Side-chain replacements in a nanobody against a plant GST C-terminal domain

The target is a GST C-terminal domain-containing protein from a flowering plant (Mesangiospermae), and the sequence used here may be a single domain of it. Its binding site is mostly helical, with hydrophobic and aromatic surfaces lying among charged side chains.

Target sequence: MNCYSEDRGSKIFSSFIKFLKSKDPNDGSEQALVDELSSLDQHLKDNGPFINGEAISAADLSLAPKLFHLETCLSHFKGWNVPENLTHVHAYMKLLFEQESFKKTKAEKQYVIAGWEPKVNA

The binder is a nanobody (VHH) with this starting sequence: QWQLVESGGGLVQAGGSLRLSCTASGFNFRINSMGWYRQTAGNEREWVAFIFSNGWTIYADSVKGRFTISRDNAKNTVYLQMNSLKPEDTAVYYCATDDYDNGDEISWGQGTPVTVSS

Residues are numbered sequentially along each chain, not by an antibody scheme. All structures and effects on binding come from computed models of the complex, and none is measured. Each variant is made from the best design so far, the incumbent, and compared with it.

The first variant carries two replacements in the binder's CDR2 loop, Gly55 to Val and Trp56 to Lys. Gly55 has no consistent contact with the target, while Trp56 lies against target Leu96, Gln99 and Glu100. The pair seems to enhance predicted affinity, and this variant becomes the incumbent. Val55 now rests on target Glu100 and Lys56 on target Leu96. The binder also shifts, so that its Phe52 reaches target Pro65 and its Asp104 no longer lies against target Ser10. Valine may add useful surface and lysine may suit the nearby acidic residue, but neither can be credited separately.

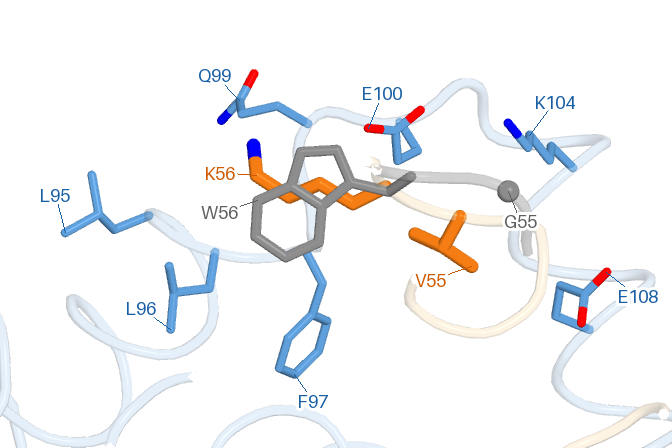
Binder Gly55 to Val and Trp56 to Lys near target Leu95, Leu96, Gln99 and Glu100, with old side chains gray, new ones orange and target residues blue. The close-ups each come from a single predicted structure, whose polar contacts are dashed; the text goes by what most predictions agree on, which may be fewer bonds.

Here Tyr100 to Arg is examined in CDR3, where the tyrosine contacts target Phe13 and His69. Predicted binding is greatly diminished, and the incumbent stays. The variant has no reliable modelled placement, so its contacts cannot be read. A flat aromatic ring probably suits these neighbours better than a flexible, positively charged chain, especially with target Lys66 nearby.

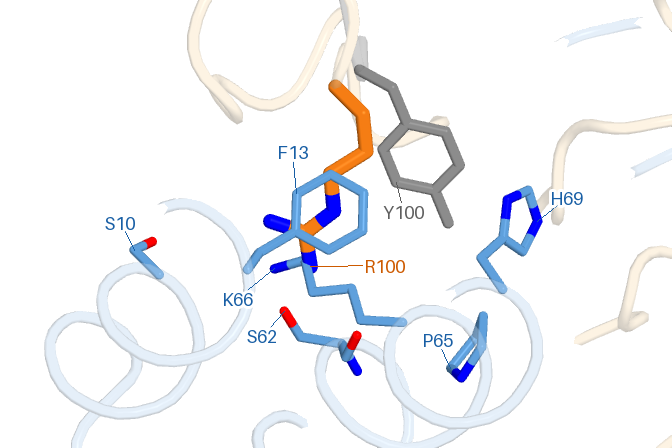
Binder Tyr100 to Arg, overlaid on the incumbent's pose, with target Phe13, Lys66 and His69.

The next variant combines Asn28 to Leu in CDR1 with Ser53 to Asn in CDR2. Asn28 only grazes target Gly115, and Ser53 forms a hydrogen bond to target Glu108. Introduced into the binder, the pair severely compromises predicted affinity and is dropped. No dependable arrangement of the complex emerges, leaving it unclear whether one replacement or both are responsible.

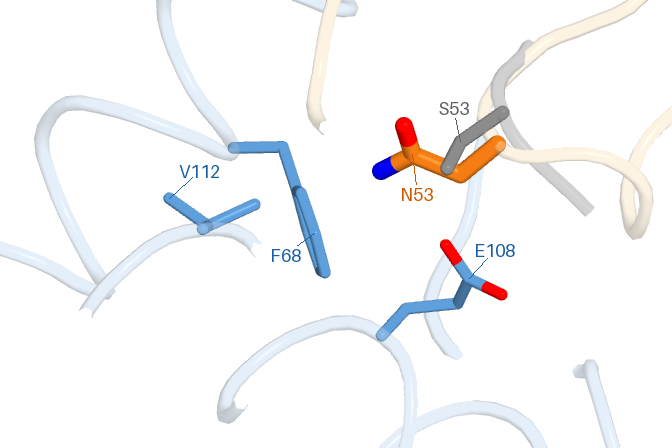
Binder Ser53 to Asn, overlaid on the incumbent's pose, with target Phe68, Glu108 and Val112.

Ile58 to Phe changes a CDR2 residue that sits against target Ile56 and Leu61. The binder with this replacement is predicted to outbind the incumbent and takes its place. Phe58 keeps those contacts and also reaches target Leu96. The larger ring likely covers more of this aliphatic patch, shielding hydrophobic surface from water.

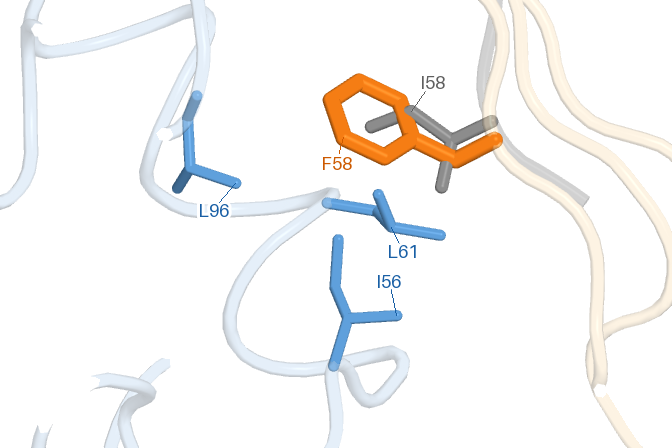
Binder Ile58 to Phe beside target Ile56, Leu61 and Leu96.

Asp104 to Gly removes a CDR3 side chain that hydrogen bonds to target Ser10, lies against target Phe13 and Lys66, and forms a salt bridge with that lysine. The replacement seems to enhance computed affinity and is carried forward. Gly104 bonds to target Lys66 through its backbone, and the hydrogen bond from binder Ser53 to target Glu108, absent in the preceding model, reappears. Binder Asp98 already pairs with the same lysine, so another carboxylate may not repay the cost of shedding its water. Glycine may also let the loop settle more comfortably.

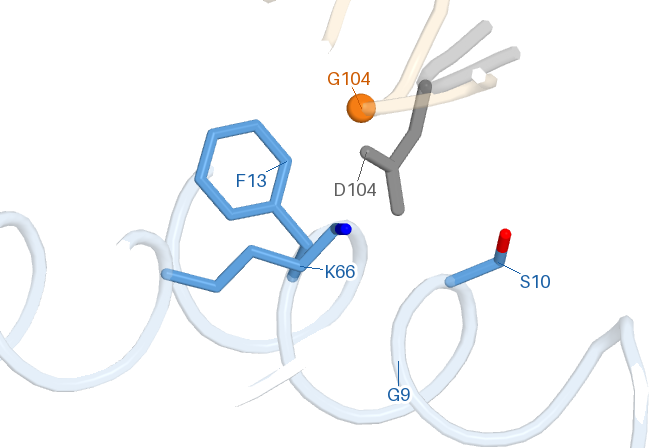
Binder Asp104 to Gly beside target Ser10, Phe13 and Lys66.

Lys56 to Leu is examined next. In the current incumbent, this CDR2 lysine donates a hydrogen bond to the backbone of target Leu95. Modelled binding is sharply diminished, so lysine stays. Leu56 merely brushes target Leu96, Ser101 and Phe102, and target Glu108 loses both its hydrogen bond from binder Ser53 and its contact with binder Val55. A leucine side chain cannot donate a hydrogen bond, and it apparently finds little packing in exchange.

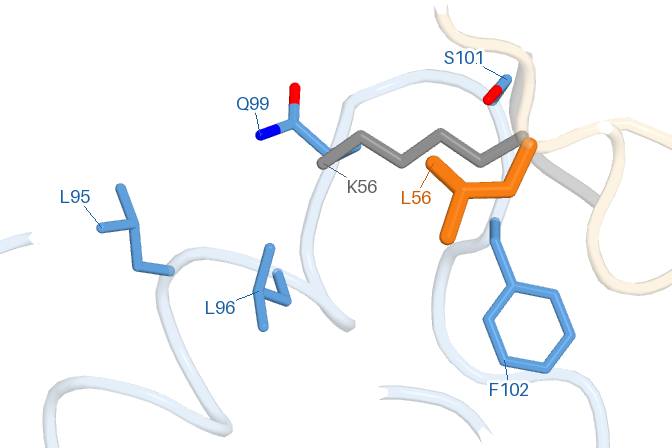
Binder Lys56 to Leu with target Leu95, Leu96, Ser101 and Phe102.

Ser33 to Arg lengthens a small CDR1 residue that touches target Pro65. The resulting binder has compromised predicted affinity and is set aside. Arg33 contacts target Ser62 as well as Pro65, but binder Phe50 loses its contact with that proline. Binder Val55 also parts from target Glu108, and binder Lys56 loses its bond to target Leu95. The long side chain appears to make room for itself at the expense of CDR2.

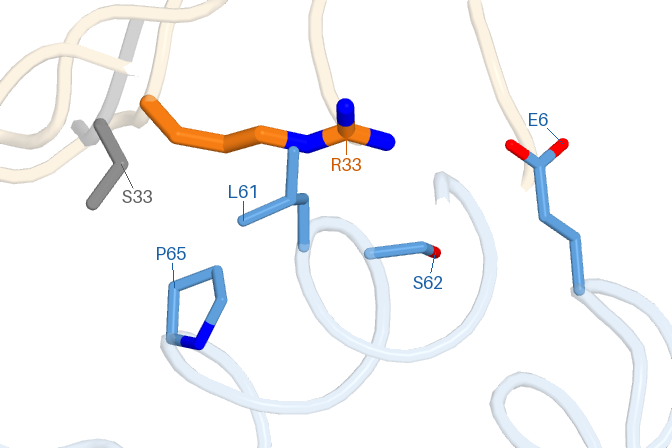
Binder Ser33 to Arg with target Leu61, Ser62 and Pro65.

Phe52 to Val shrinks a CDR2 side chain nestled among target Ala64, Pro65, Phe68 and Phe97. This binder underperforms the incumbent in the prediction and is not kept. Val52 retains the other partners but no longer reaches target Phe68. Its neighbours rearrange: binder Ser53 moves against that ring, while binder Asn54 takes over the hydrogen bond to target Glu108. The links from binder Phe50 to target Pro65 and from binder Lys56 to target Leu95 disappear. Valine is plausibly too short to fill this hydrophobic space.

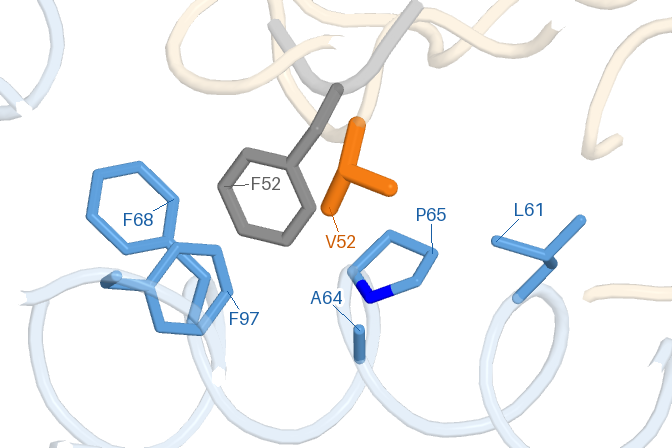
Binder Phe52 to Val among target Ala64, Pro65, Phe68 and Phe97.

Asp98 to Leu alters the CDR3 residue that forms a salt bridge with target Lys66. It seems to diminish predicted affinity greatly, and aspartate is retained. The modelling cannot place this variant with confidence. Leucine has a broadly similar shape but no charge, so the likely cost is leaving the target lysine without its acidic partner.

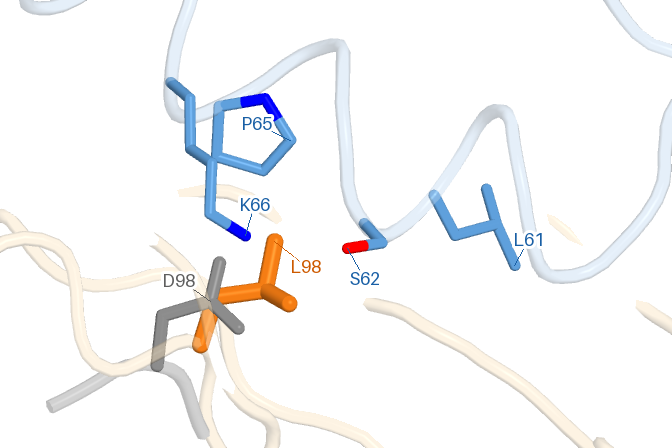
Binder Asp98 to Leu, overlaid on the incumbent's pose, with target Ser62, Pro65 and Lys66.

Here Lys56 to Val and Tyr100 to Leu are examined together. Lys56 bonds to the backbone of target Leu95, and Tyr100 sits among target Phe13, His69 and Trp116. Computed binding is much diminished, and neither replacement is kept. Val56 touches target Glu100 instead, while Leu100 keeps target Phe13 and His69 but misses Trp116. Binder Ser53 and Val55 also lose their respective hydrogen bond and packing with target Glu108. Either the missing amine or the missing ring could be responsible, and this variant cannot separate them.

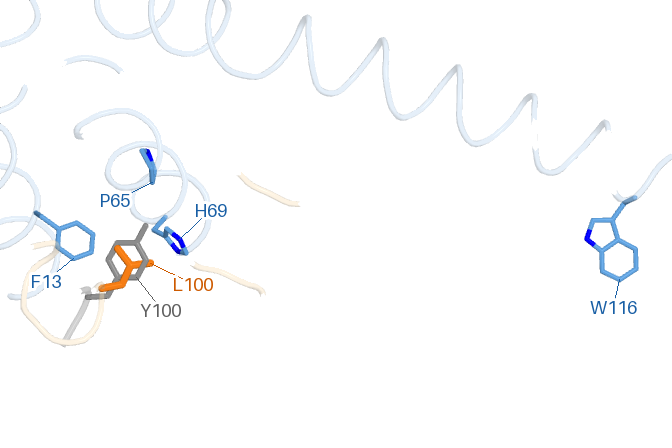
Binder Tyr100 to Leu among target Phe13, His69 and Trp116.

Ser33 to Phe puts an aromatic ring where the serine meets target Pro65. Introduced into the binder, it gives a predicted affinity that is badly compromised, and the incumbent stands. Phe33 still touches the proline but gains no partner, while binder Ile31 loses target Val112 and binder Val55 loses target Glu108. As with arginine, extra bulk here seems to disturb contacts elsewhere.

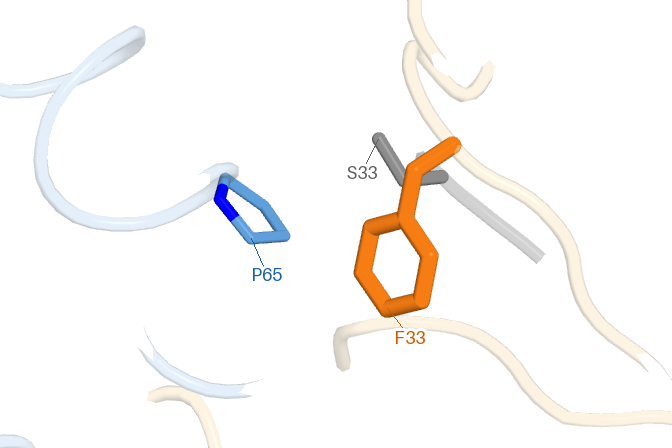
Binder Ser33 to Phe beside target Pro65.

Arg30 to Lys keeps the positive charge of a CDR1 residue that forms a salt bridge with target Glu108 and lies against target Tyr111. The binder with lysine is predicted to underperform the incumbent, so arginine remains. Lys30 keeps the tyrosine contact but loses the salt bridge. Arginine's longer reach and broad guanidinium group probably let it serve both partners at once.

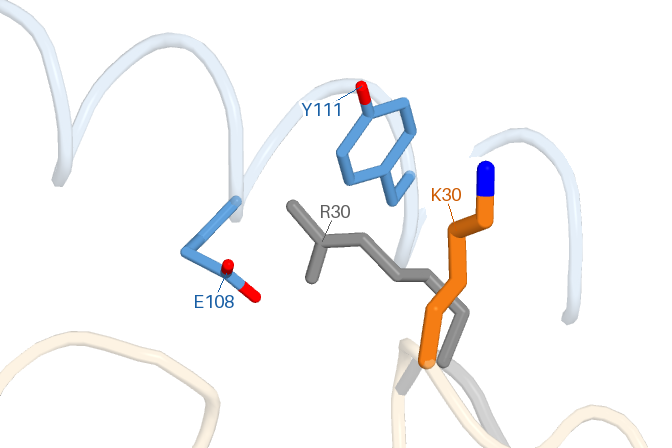
Binder Arg30 to Lys with target Glu108 and Tyr111.

Val55 to Pro in CDR2 comes paired with Asp98 to Ser in CDR3. In the incumbent, Val55 rests against target Lys104 and Glu108, and Asp98 pairs with target Lys66. The combination seems to diminish modelled affinity steeply and is discarded. There is no trustworthy complex to inspect. Losing the charge at position 98 may be enough, as the leucine variant suggests, although proline could also distort the CDR2 turn.

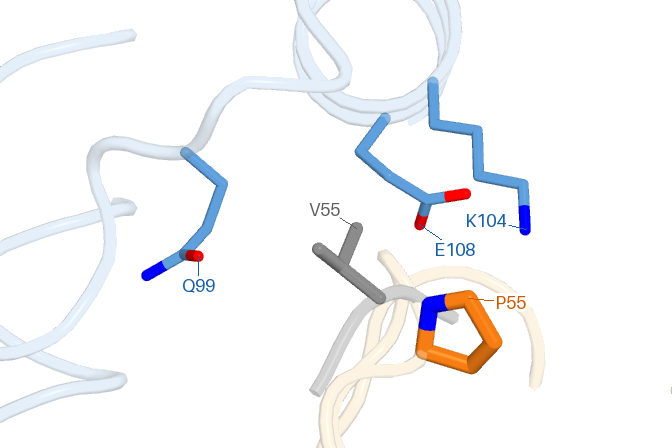
Binder Val55 to Pro, overlaid on the incumbent's pose, with target Gln99, Lys104 and Glu108.

Here Ser33 to Met is examined, offering a flexible, unbranched chain in place of the serine beside target Pro65. Predicted binding is greatly diminished, and serine stays. The variant finds no convincing position on the target. Charged, aromatic and flexible nonpolar replacements all fare worse here, which suggests limited room, though size alone does not explain why arginine costs the least.

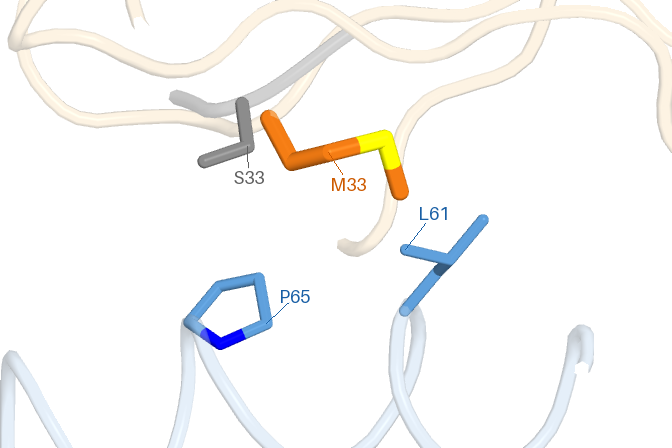
Binder Ser33 to Met, overlaid on the incumbent's pose, with target Leu61 and Pro65.

Ser53 to Thr adds a methyl group to the CDR2 residue that hydrogen bonds to target Glu108. It gives a predicted affinity that is essentially conserved, and the incumbent is unchanged. Thr53 trades the hydrogen bond for packing against target Phe68 and Glu108, while binder Tyr100 gains a hydrogen bond to target His69. The gains and the loss may roughly cancel.

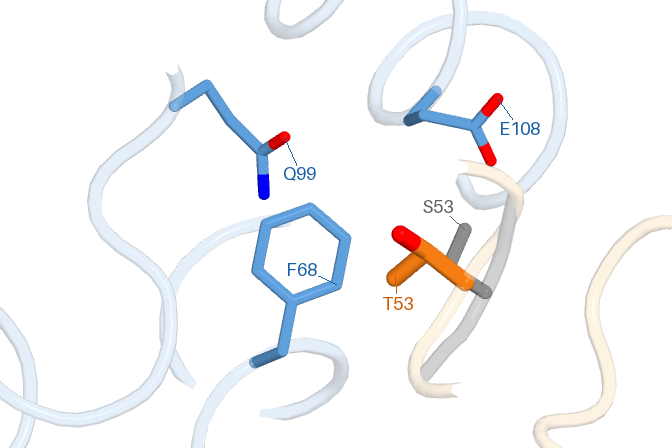
Binder Ser53 to Thr with target Phe68, Gln99 and Glu108.

Ser53 to Phe exchanges the same serine, with its bond to target Glu108, for a large nonpolar residue. This binder roughly matches the incumbent in predicted binding and does not displace it. Phe53 spreads across target Pro65, Phe68, His69 and Glu108. Binder Lys56 swaps its bond to target Leu95 for packing and a salt bridge with target Glu100, and binder Tyr100 again bonds to target His69. The serine's hydrogen bond thus appears replaceable, and neither its loss nor added bulk readily explains the earlier variant containing Asn53.

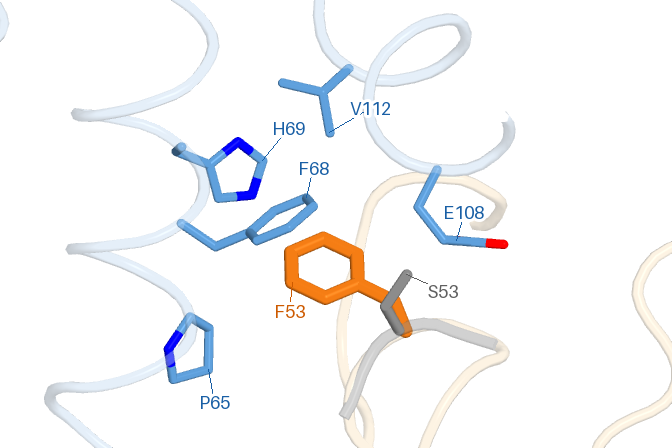
Binder Ser53 to Phe among target Pro65, Phe68, His69 and Glu108.

Phe52 to Leu puts an aliphatic side chain in place of the ring that contacts target Ala64, Pro65, Phe68 and Phe97. It seems to leave predicted affinity about intact, and the incumbent keeps its place. Leu52 holds all those partners except Phe68, and binder Asn54 gains contact with target Glu108. Valine also loses the Phe68 contact yet fares worse, so sufficient hydrophobic bulk probably matters more here than aromaticity or that particular contact.

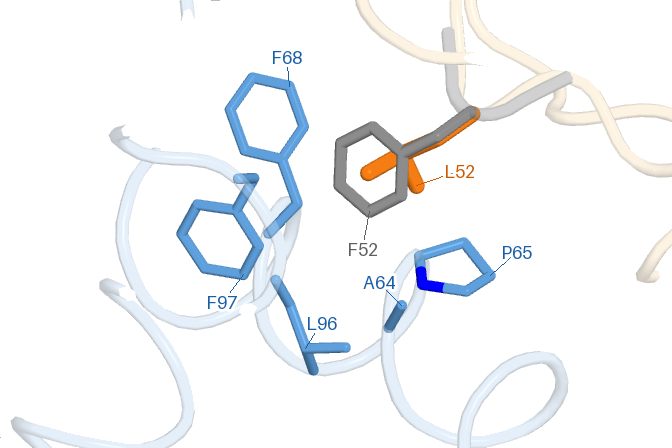
Binder Phe52 to Leu among target Ala64, Pro65, Phe68 and Phe97.

The best design overall carries Gly55 to Val, Trp56 to Lys, Ile58 to Phe and Asp104 to Gly. It is predicted to bind far better than the start, with moderate confidence in the modelled interface.

Its sequence is: QWQLVESGGGLVQAGGSLRLSCTASGFNFRINSMGWYRQTAGNEREWVAFIFSNVKTFYADSVKGRFTISRDNAKNTVYLQMNSLKPEDTAVYYCATDDYDNGGEISWGQGTPVTVSS

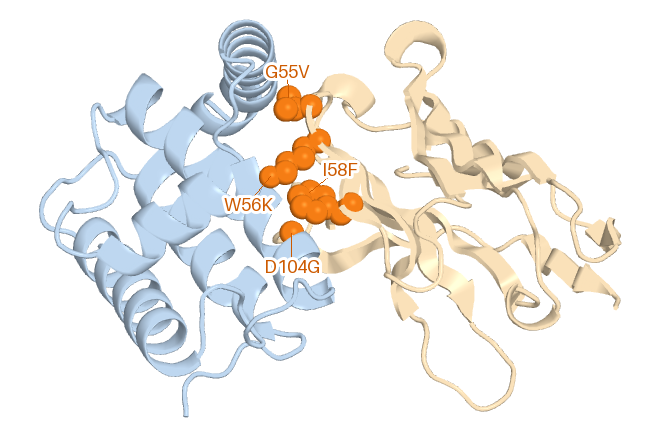
The whole final complex, with the target pale blue, the binder pale orange and the side chains that differ from the start as orange spheres.

Against this target, the predictions favor a hydrophobic centre. Binder Trp47, Phe50 and Phe58 cover the patch around target Ile56 and Leu61, with phenylalanine preferred to isoleucine at 58, although its added contact with target Leu96 does not persist in the final model. Binder position 52 calls for a sizeable nonpolar side chain, phenylalanine or leucine, against target Ala64, Pro65 and Phe97. Tyrosine is favored at binder position 100, among target Phe13, His69 and Trp116.

Around that centre, the predictions favor specific polar partners: binder Asp98 for target Lys66, binder Arg30 for target Glu108, and binder Lys56, next to Val55, for the backbone of target Leu95 or the charge of target Glu100. Glycine is preferred to aspartate at binder position 104, while position 53 accepts serine, threonine or phenylalanine. Binder Ile31 contacts target His69, Tyr111 and Val112, and binder Asp101 pairs with target Lys119, but no variant tests either. The binder replacements that the predictions advise against are bulky residues at 33, valine at 52, leucine at 56, lysine at 30, arginine at 100 and loss of the negative charge at 98.